# Nanobody substitutions against the Fe-S protein YdhL

The target is YdhL, an Fe-S protein of the DUF1289 family from Comamonadaceae. The sequence used here may represent a single domain.

Target sequence: MTEQVDKPVELPVASPAPLAARTKQVRVTGAFAADYADIVPSPCVSLCKMNADRSHCIGCYRSIDEIRAWSKADTAERQQIWLQALGRAGLGTNGRPLLPTV

The binder is a nanobody of 123 residues, numbered sequentially rather than by an antibody scheme.

Starting sequence: DVQLVESGGGLVQAGGSLRLSCAASGFTSSIIMMFWGRQAPGKGREWVSGISGSGKTTLYASSVKGRFTISRDNAKNTLYLQMNNLKPEDTALYYCATLALVKPAVLELYAYWGQGTQVTVSS

The two are predicted to dock like this:
Amino acid sequence: MTEQVDKPVELPVASPAPLAARTKQVRVTGAFAADYADIVPSPCVSLCKMNADRSHCIGCYRSIDEIRAWSKADTAERQQIWLQALGRAGLGTNGRPLLPTV
Amino acid sequence: DVQLVESGGGLVQAGGSLRLSCAASGFTSSIIMMFWGRQAPGKGREWVSGISGSGKTTLYASSVKGRFTISRDNAKNTLYLQMNNLKPEDTALYYCATLALVKPAVLELYAYWGQGTQVTVSS
């Protein structure tokens, strides 16, 4: 099991659909490329409600600190915020489910 | 090359405690999130707890919040789950998982899974 990278069809398909769709839109812009130099579009999906323990937004999966930092973050920092949000949602940068979600 | 090895499972009485470990090795790129999941016989897989690569953000399923604590030793690249006040319904195969980048220059995440360690809680 330790070498079973890329087995998304065997994982529980429980993903946050709005963020998955947003991820696909943003991927098309090239924002997940290492040499991207433009403004990274945000993961916001207009669902502005925190989860029960207030660790992250239920729509974009960013923490409050990440949301507050977004406007002043550079390209690399915004890409890191995206990766943290996708990790919480169990999604890859192609919008595919990779892990069971909360 | 990539390996996730769980340990620390066993048989414990209800109300007892166990500490699970997951040793991660072979990762040459950034680890974004690490997770504990579980699967009991006759039930689907359940997400239990997650922690960010930095260790700053922790997440818990409602069924375990207040009883389980996830933590990480970045120097040893080891994930822990402290399980207190165990109940018979916590009986399951507990497995760890990691989301990591394939390459430092490519923002593509992959999931890696361990084989799991059995936890059995007797009443």
């Amino acid at each position: 099991m330790t070498e079973q990278v890329d087995k998304p069809v065997e994982l529980p398909v429980a993903s946050p659909a709005p963020l998955a769709a947003r991820t696909k839109q943003v991927r098309v812009t090239g924002a997940f490329a290492a040499d991207y130099a433009d403004i990274v579009p945000s993961p916001c999906v207009s669902l502005c409600k925190m989860n029960a323990d207030r660790s992250h937004c239920i729509g974009c999966y960013r923490s409050i600190d990440e949301i507050r930092a977004w406007s002043k973050a550079d390209t690399a920092e915004r890409q890191q915020i995206w990766l943290q949000a996708l990790g919480r949602a169990g999604l890859g940068t192609n919008g595919r489910p990779l892990l069971p979600t909360v | 090359d990539v390996q996730l090895v769980e340990s620390g499972g066993g048989l414990v009485q209800a109300g007892g405690s166990l500490r699970l470990s997951c040793a991660a090795s072979g990762f040459t790129s950034s680890i974004i999130m690490m997770f504990w999941g579980r699967q009991a016989p006759g039930k689907g897989r359940e997400w239990v707890s997650g922690i960010s690569g930095s260790g700053k953000t922790t997440l818990y399923a409602s069924s375990v919040k207040g009883r389980f604590t996830i933590s990480r030793d970045n120097a040893k690249n080891t994930l822990y789950l402290q399980m207190n006040n165990l109940k018979p319904e916590d009986t399951a195969l507990y497995y760890c998982a990691t989301l990591a980048l394939v390459k430092p220059a490519v923002l593509e995440l992959y999931a890696y899974w361990g084989q799991g360690t059995q936890v059995t809680v007797s009443s």

The site centers on a target helix carrying Q79, L83, Q84, G87 and R88, and on the following loop, which includes L98, L99, P100 and V102. The nanobody meets it with its three binding loops (CDR1, CDR2 and CDR3) and part of its framework.

Every structure and binding effect described here is computed, not measured. Each trial changes the current lead, meaning the best design so far.

## Trial 1: L to Y at position 99, L to I at position 101

In CDR3, L99 rests against the target's G87, L98 and L99, while L101 meets target L83. My read on this pair is a probable loss in predicted affinity. The variant has no reliable pose, so its contacts are unknown. Tyrosine's bulk or isoleucine's branching may fit poorly.

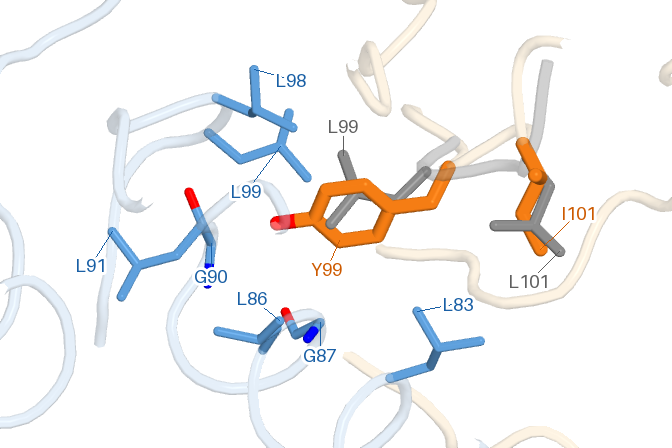
L to Y at position 99 and L to I at position 101, overlaid on the earlier pose, with old side chains gray, new ones orange and target residues, including L83 and L99, blue. These views use one predicted model apiece and draw its polar contacts as dashes; the text follows the consensus of the predictions, so the two can differ.

## Trial 2: L to F at position 107, Y to M at position 112

Binder L107 sits among the target's F32, Q79 and L83 and makes a backbone hydrogen bond to T93. Binder Y112 has no steady partner. With these substitutions, predicted affinity falls sharply. The binder cannot be placed confidently, and either change could be responsible.

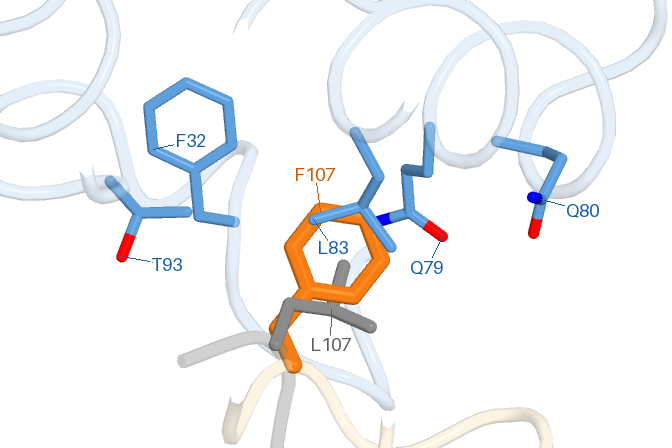
L to F at position 107, near target F32, Q79 and L83.

## Trial 3: F to W at position 35, Y to I at position 112

F35 in CDR1 leans on target L99, while binder Y112 lacks a consistent contact. Once both are replaced, the modelled interaction is severely undermined. No dependable pose emerges. Tryptophan may be too large, or Y112 may help support CDR3.

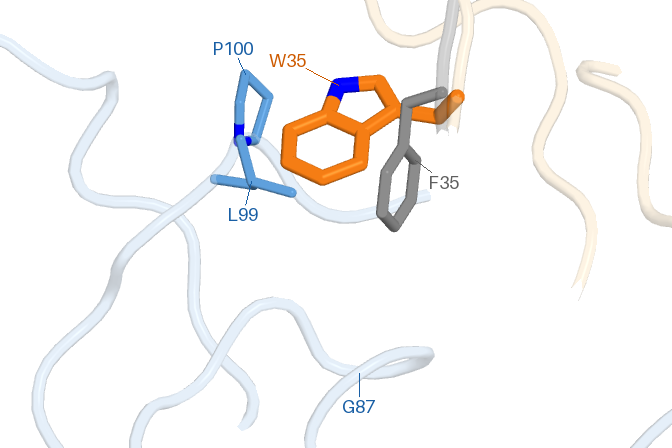
F to W at position 35, overlaid on the earlier pose beside target G87, L99 and P100.

## Trial 4: I to Y at position 32, Y to R at position 110

Binder I32 lies against L83 and Q84 of the target helix, and binder Y110 grazes target L98. Here I read the prediction as a large loss in affinity. The geometry is uncertain, though tyrosine could crowd the helix and arginine brings charge near a hydrophobic patch.

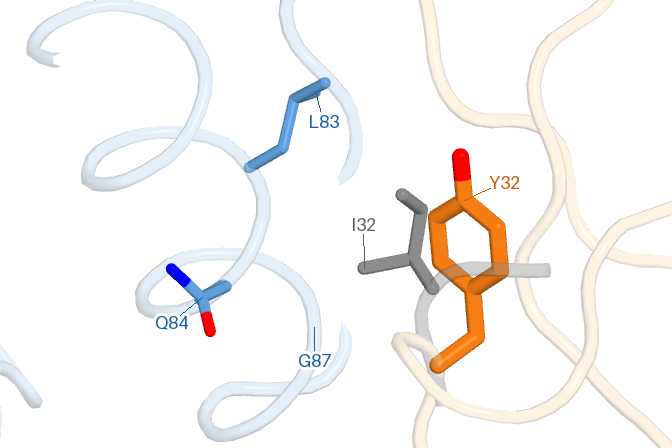
I to Y at position 32, near target L83, Q84 and G87.

## Trial 5: M to Q at position 33, F to S at position 35, L to Y at position 109

Binder M33 covers target G87 and R88, F35 touches target L99, and L109 meets target L83 and G92. With all three changed, computed affinity drops steeply, and the pose is unresolved. Making three hydrophobic contacts more polar plausibly weakens the center of the interface.

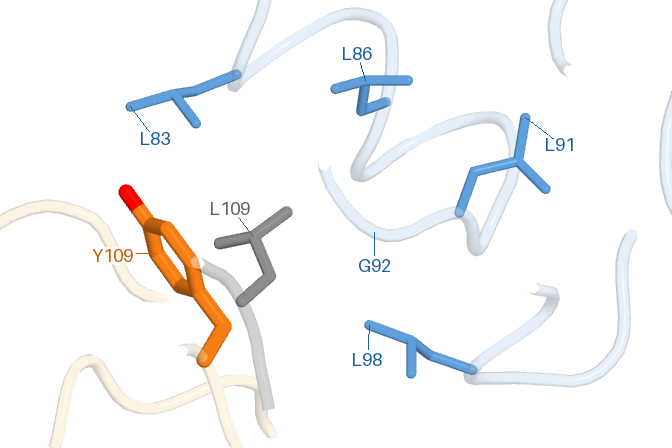
L to Y at position 109, overlaid on the earlier pose beside target L83, L86 and G92.

## Trial 6: M to Q at position 33, L to A at position 107, E to Y at position 108

Binder M33 lies over target G87 and R88, L107 contacts target F32, Q79 and L83, and E108 forms a salt bridge with target R27. Once these substitutions are made, the predicted interaction is greatly weakened. There is no trustworthy pose, but alanine offers less packing surface and tyrosine cannot keep the salt bridge.

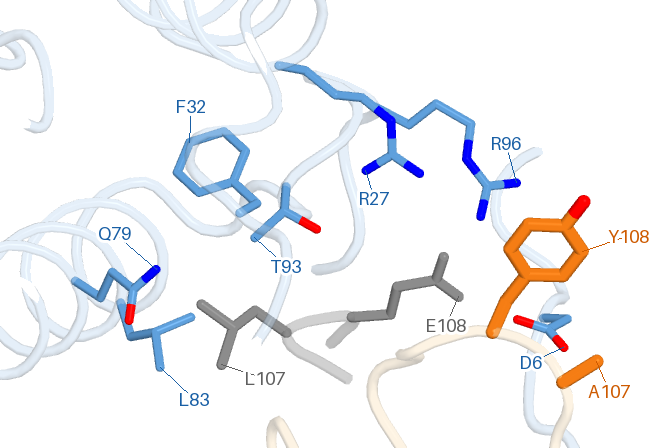
L to A at position 107 and E to Y at position 108, overlaid on the earlier pose beside target R27, F32 and L83.

## Trial 7: F to L at position 35

This time binder F35, which touches target L99, changes alone. My read is a probable gain in predicted affinity, and the variant replaces the starting design as the current lead.

Leucine still reaches target L99, while the pose shifts and binder L107 loses contact with target L83. A smaller hydrophobic side chain may let the binder settle differently, though the contacts alone do not explain the gain.

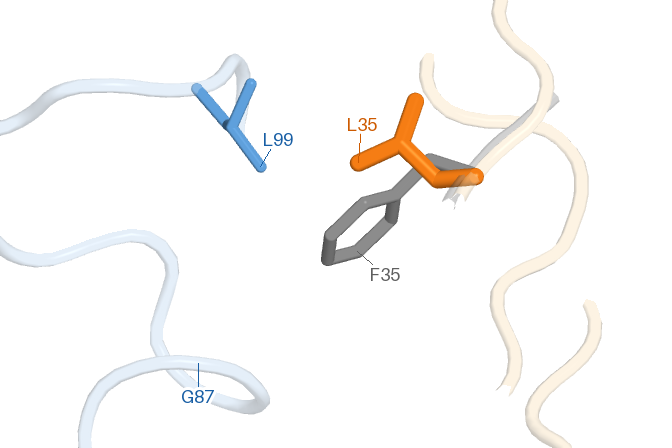
F to L at position 35, near target G87 and L99.

## Trial 8: M to L at position 33, A to Y at position 105

Binder M33 rests on target G87 and R88, and A105 in CDR3 shares a backbone hydrogen bond with target A34. With this pair, expected affinity falls a long way. No clear pose results. Branched leucine may not lie as flat as methionine, or tyrosine may disturb CDR3.

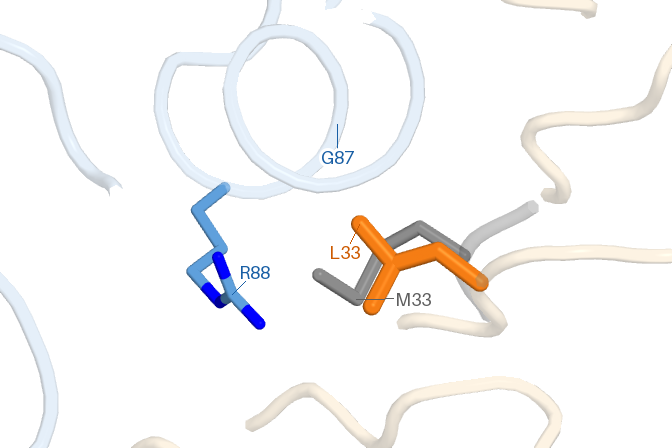
M to L at position 33, overlaid on the earlier pose beside target G87 and R88.

## Trial 9: M to D at position 33

Only binder M33, over target G87 and R88, is replaced. Once it becomes aspartate, the modelled interaction is badly undermined and the pose is uncertain. Glycine leaves room on a helix surface that a long, flexible side chain can fill. Aspartate is probably too short and too costly to bury, even near an arginine.

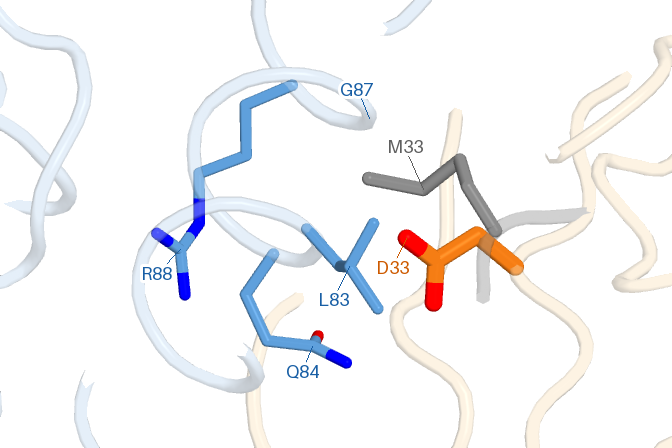
M to D at position 33, overlaid on the earlier pose beside target Q84, G87 and R88.

## Trial 10: S to K at position 30, L to F at position 35, T to D at position 57

Binder S30 has no regular partner, L35 touches target L99, and T57 in CDR2 brushes target R88. I read this set as a probable gain in computed affinity, and it becomes the current lead.

K30 hydrogen-bonds to target Q80, and the restored F35 keeps the contact with target L99. D57 forms a salt bridge with target R88, although it also approaches the target's like-charged E66. Binder E108 loses its bridge to target R27. The new polar contacts may outweigh these costs, but no single substitution can take the credit.

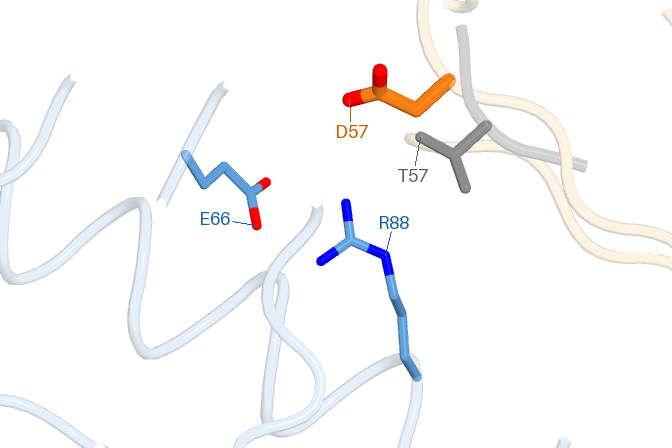
T to D at position 57, near target E66 and R88.

## Trial 11: V to F at position 106, L to W at position 107

Binder V106 skims target F32, A33 and T93. L107 nestles against target F32, Q79 and L83, with backbone hydrogen bonds to F32 and T93. With two aromatics here, predicted affinity falls sharply.

F106 makes only light contact. W107 keeps the packing and adds target A34, but the backbone bond to F32 disappears. Binder E108 regains target R27, and L109 reaches target T93. These additions do not explain the loss, which may reflect strain in the loop.

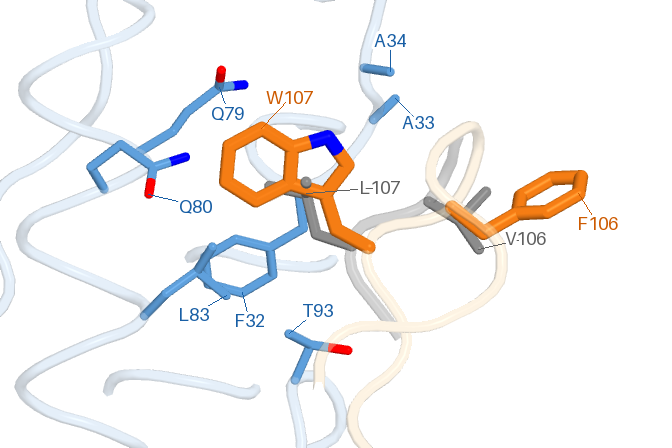
V to F at position 106 and L to W at position 107, near target F32, A34, Q79 and T93.

## Trial 12: V to L at position 106

Binder V106, in glancing contact with target F32, A33 and T93, now changes alone. Once leucine is in place, the predicted interaction is weakened. L106 grazes only target F32, while binder L59 picks up target H56. With so little direct contact, valine may matter mainly for loop shape.

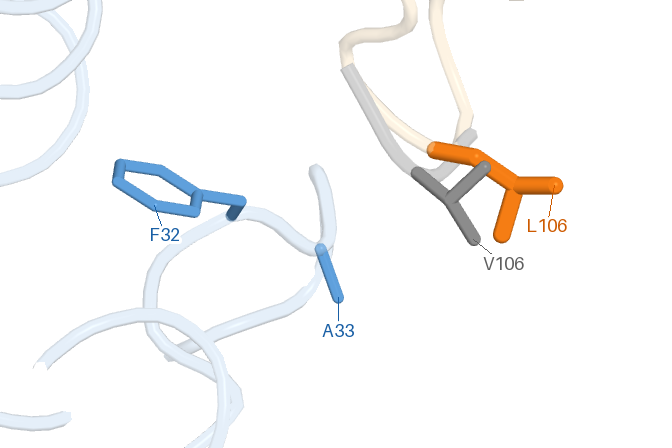
V to L at position 106, near target F32 and A33.

## Trial 13: M to G at position 33, L to Y at position 59, V to P at position 106

In the current lead, M33 covers target G87, L59 meets target R88, and V106 lightly touches target F32, A33 and T93. My read is probably a large loss in predicted affinity. The binder's placement is unclear. Glycine removes a packing side chain and proline constrains the backbone, but the tyrosine could also contribute.

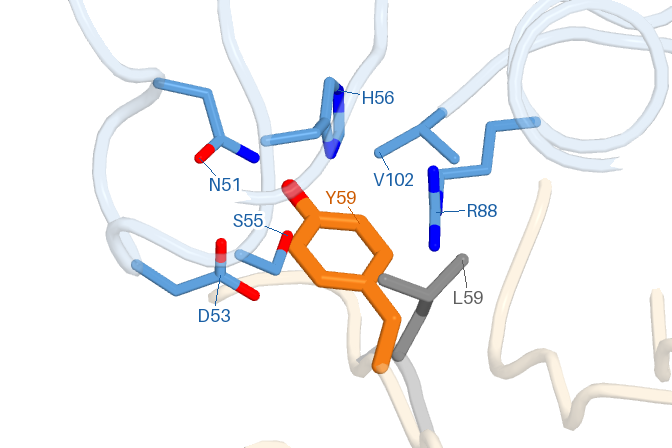
L to Y at position 59, overlaid on the earlier pose beside target H56, R88 and V102.

## Trial 14: K to Y at position 30, P to W at position 104, A to I at position 105

Binder K30 hydrogen-bonds to target Q80. Binder P104 brushes target A34, whose backbone bonds to that of A105. With these three substitutions, modelled affinity falls.

Y30 only grazes target Q80 and Q84, W104 stays marginal, and I105 keeps the backbone bond. Elsewhere, binder V106, L107 and E108 gain contacts with target F32, A34 and R27, respectively. Losing the lysine's hydrogen bond is one possible cause of the decline.

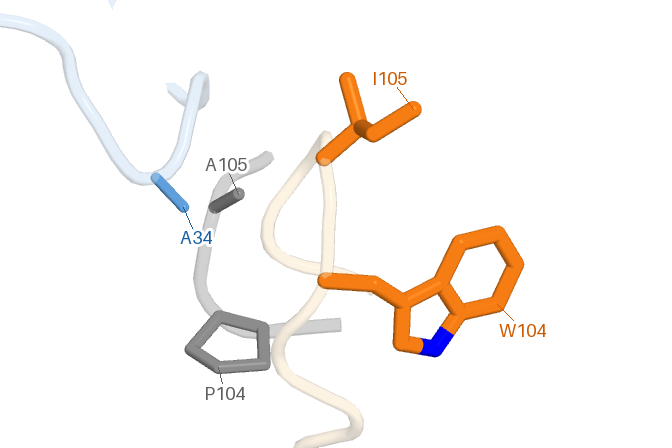
P to W at position 104 and A to I at position 105, near target A34.

## Trial 15: L to F at position 101

Binder L101 presses against L83 on the target helix. Once it becomes phenylalanine, the computed interaction is severely undermined, with no reliable pose. Both side chains are hydrophobic, so size or shape is the likely problem.

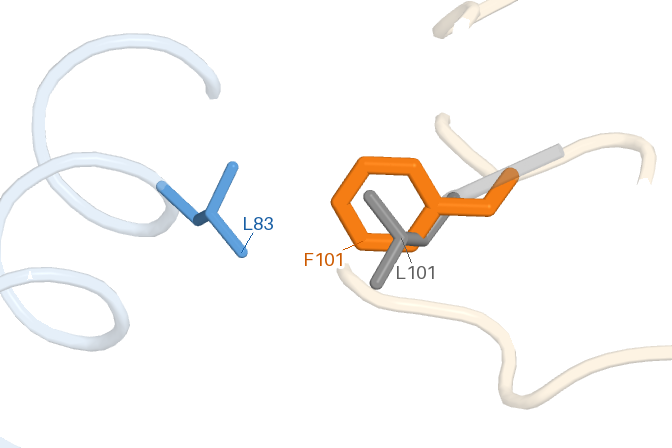
L to F at position 101, overlaid on the earlier pose beside target L83.

## Trial 16: M to G at position 33, V to D at position 106, L to I at position 109

Binder M33 sits on target G87, V106 skims target F32, A33 and T93, and L109 contacts target L83 and G92. I read this prediction as a large loss in affinity. The pose is unresolved. Lost packing, added charge and altered branching are all possible causes.

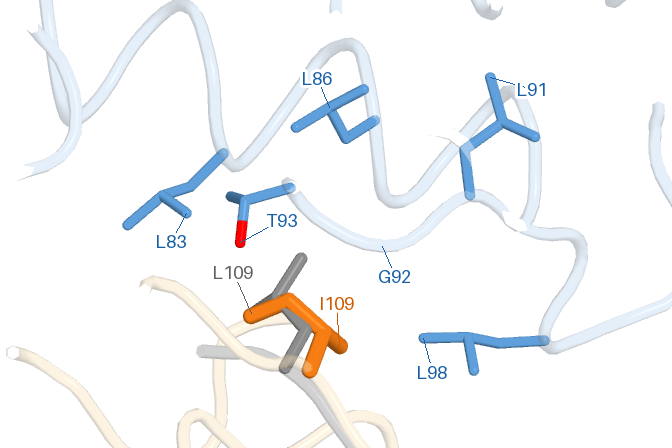
L to I at position 109, overlaid on the earlier pose beside target L83, L86 and G92.

## Trial 17: S to V at position 52, L to F at position 59

In CDR2, S52 just reaches target Q84, and L59 lies against target R88. With this pair, predicted affinity rises substantially, making the variant the current lead.

V52 now packs against target Q84, and F59 against target V102. Framework W47 gains contact with target L99 and a hydrogen bond to the backbone of target P100. On the other hand, binder D57 nears the target's like-charged D65, and L107 loses its backbone bond to target F32. Closer packing along the helix and tail probably explains the gain, though neither substitution is tested alone.

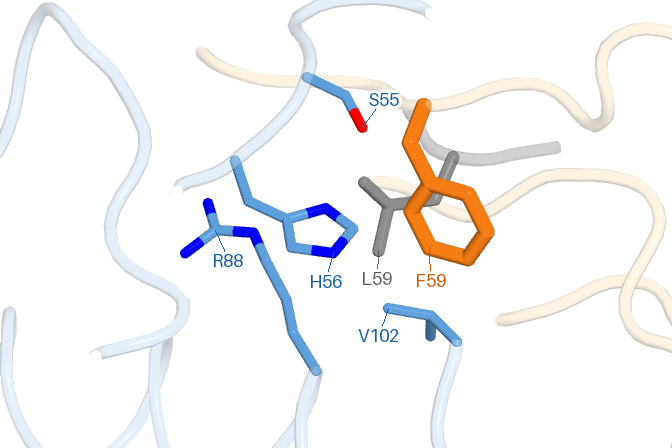
L to F at position 59, near target H56, R88 and V102.

## Trial 18: T to L at position 58, A to M at position 105, L to D at position 107

Binder T58 brushes target S55, and A105 bonds to the backbone of target A34. L107 contacts target F32 and Q79, with a backbone bond to T93. Once all three change, the predicted interaction is greatly weakened and no convincing pose remains. A charge beside target F32 is a plausible cause, but it is not isolated.

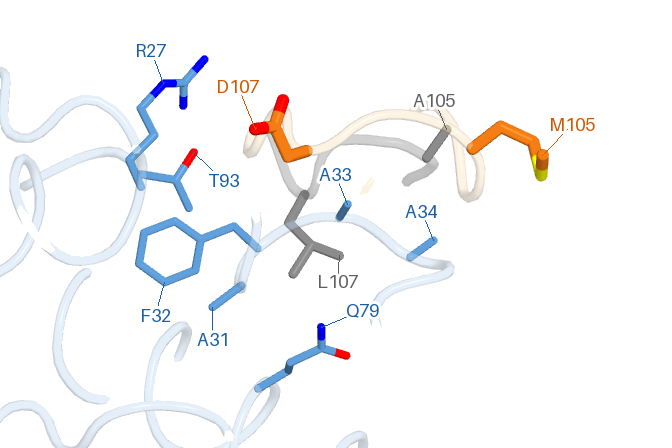
A to M at position 105 and L to D at position 107, near target F32, A34, Q79 and T93.

## The final design

The best design is the one from trial 17, predicted to bind far better than the start and with a confidently modelled interface. It carries S to K at position 30, S to V at position 52, T to D at position 57 and L to F at position 59.

Final sequence: DVQLVESGGGLVQAGGSLRLSCAASGFTSKIIMMFWGRQAPGKGREWVSGIVGSGKDTFYASSVKGRFTISRDNAKNTLYLQMNNLKPEDTALYYCATLALVKPAVLELYAYWGQGTQVTVSS

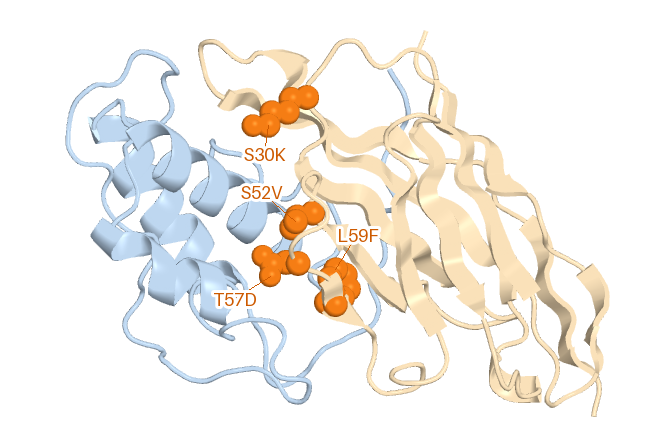
The final complex, with the target pale blue, the binder pale orange and side chains that differ from the start as orange spheres.

## What this target wants from a binder

The predictions favor a hydrophobic core of closely fitted side chains. Binder I32, L101 and L109 surround target L83, M33 covers target G87 and R88, and L107 meets target F32 and Q79. Binder F35, W47, L99, A111 and W113 gather around target L99. Position 35 also accepts leucine, which does better than phenylalanine in the starting background.

Around that core, the favored substitutions come in pairs. Binder K30 and D57 offer a hydrogen bond donor to target Q80 and a negative charge to target R88. Binder V52 and F59 add nonpolar surface against target Q84 and V102. CDR3 keeps its backbone bonds to target A34 and T93.

The clearest things to avoid, each tested alone, are aspartate at binder position 33, phenylalanine at 101 and, less severely, leucine at 106. Every variant that replaces M33 or L107 also fares far worse, although most carry other changes. Overall, the predictions favor keeping CDR3 as it is, without extra bulk or charge, and adding matched contacts through CDR2 and the edge of CDR1.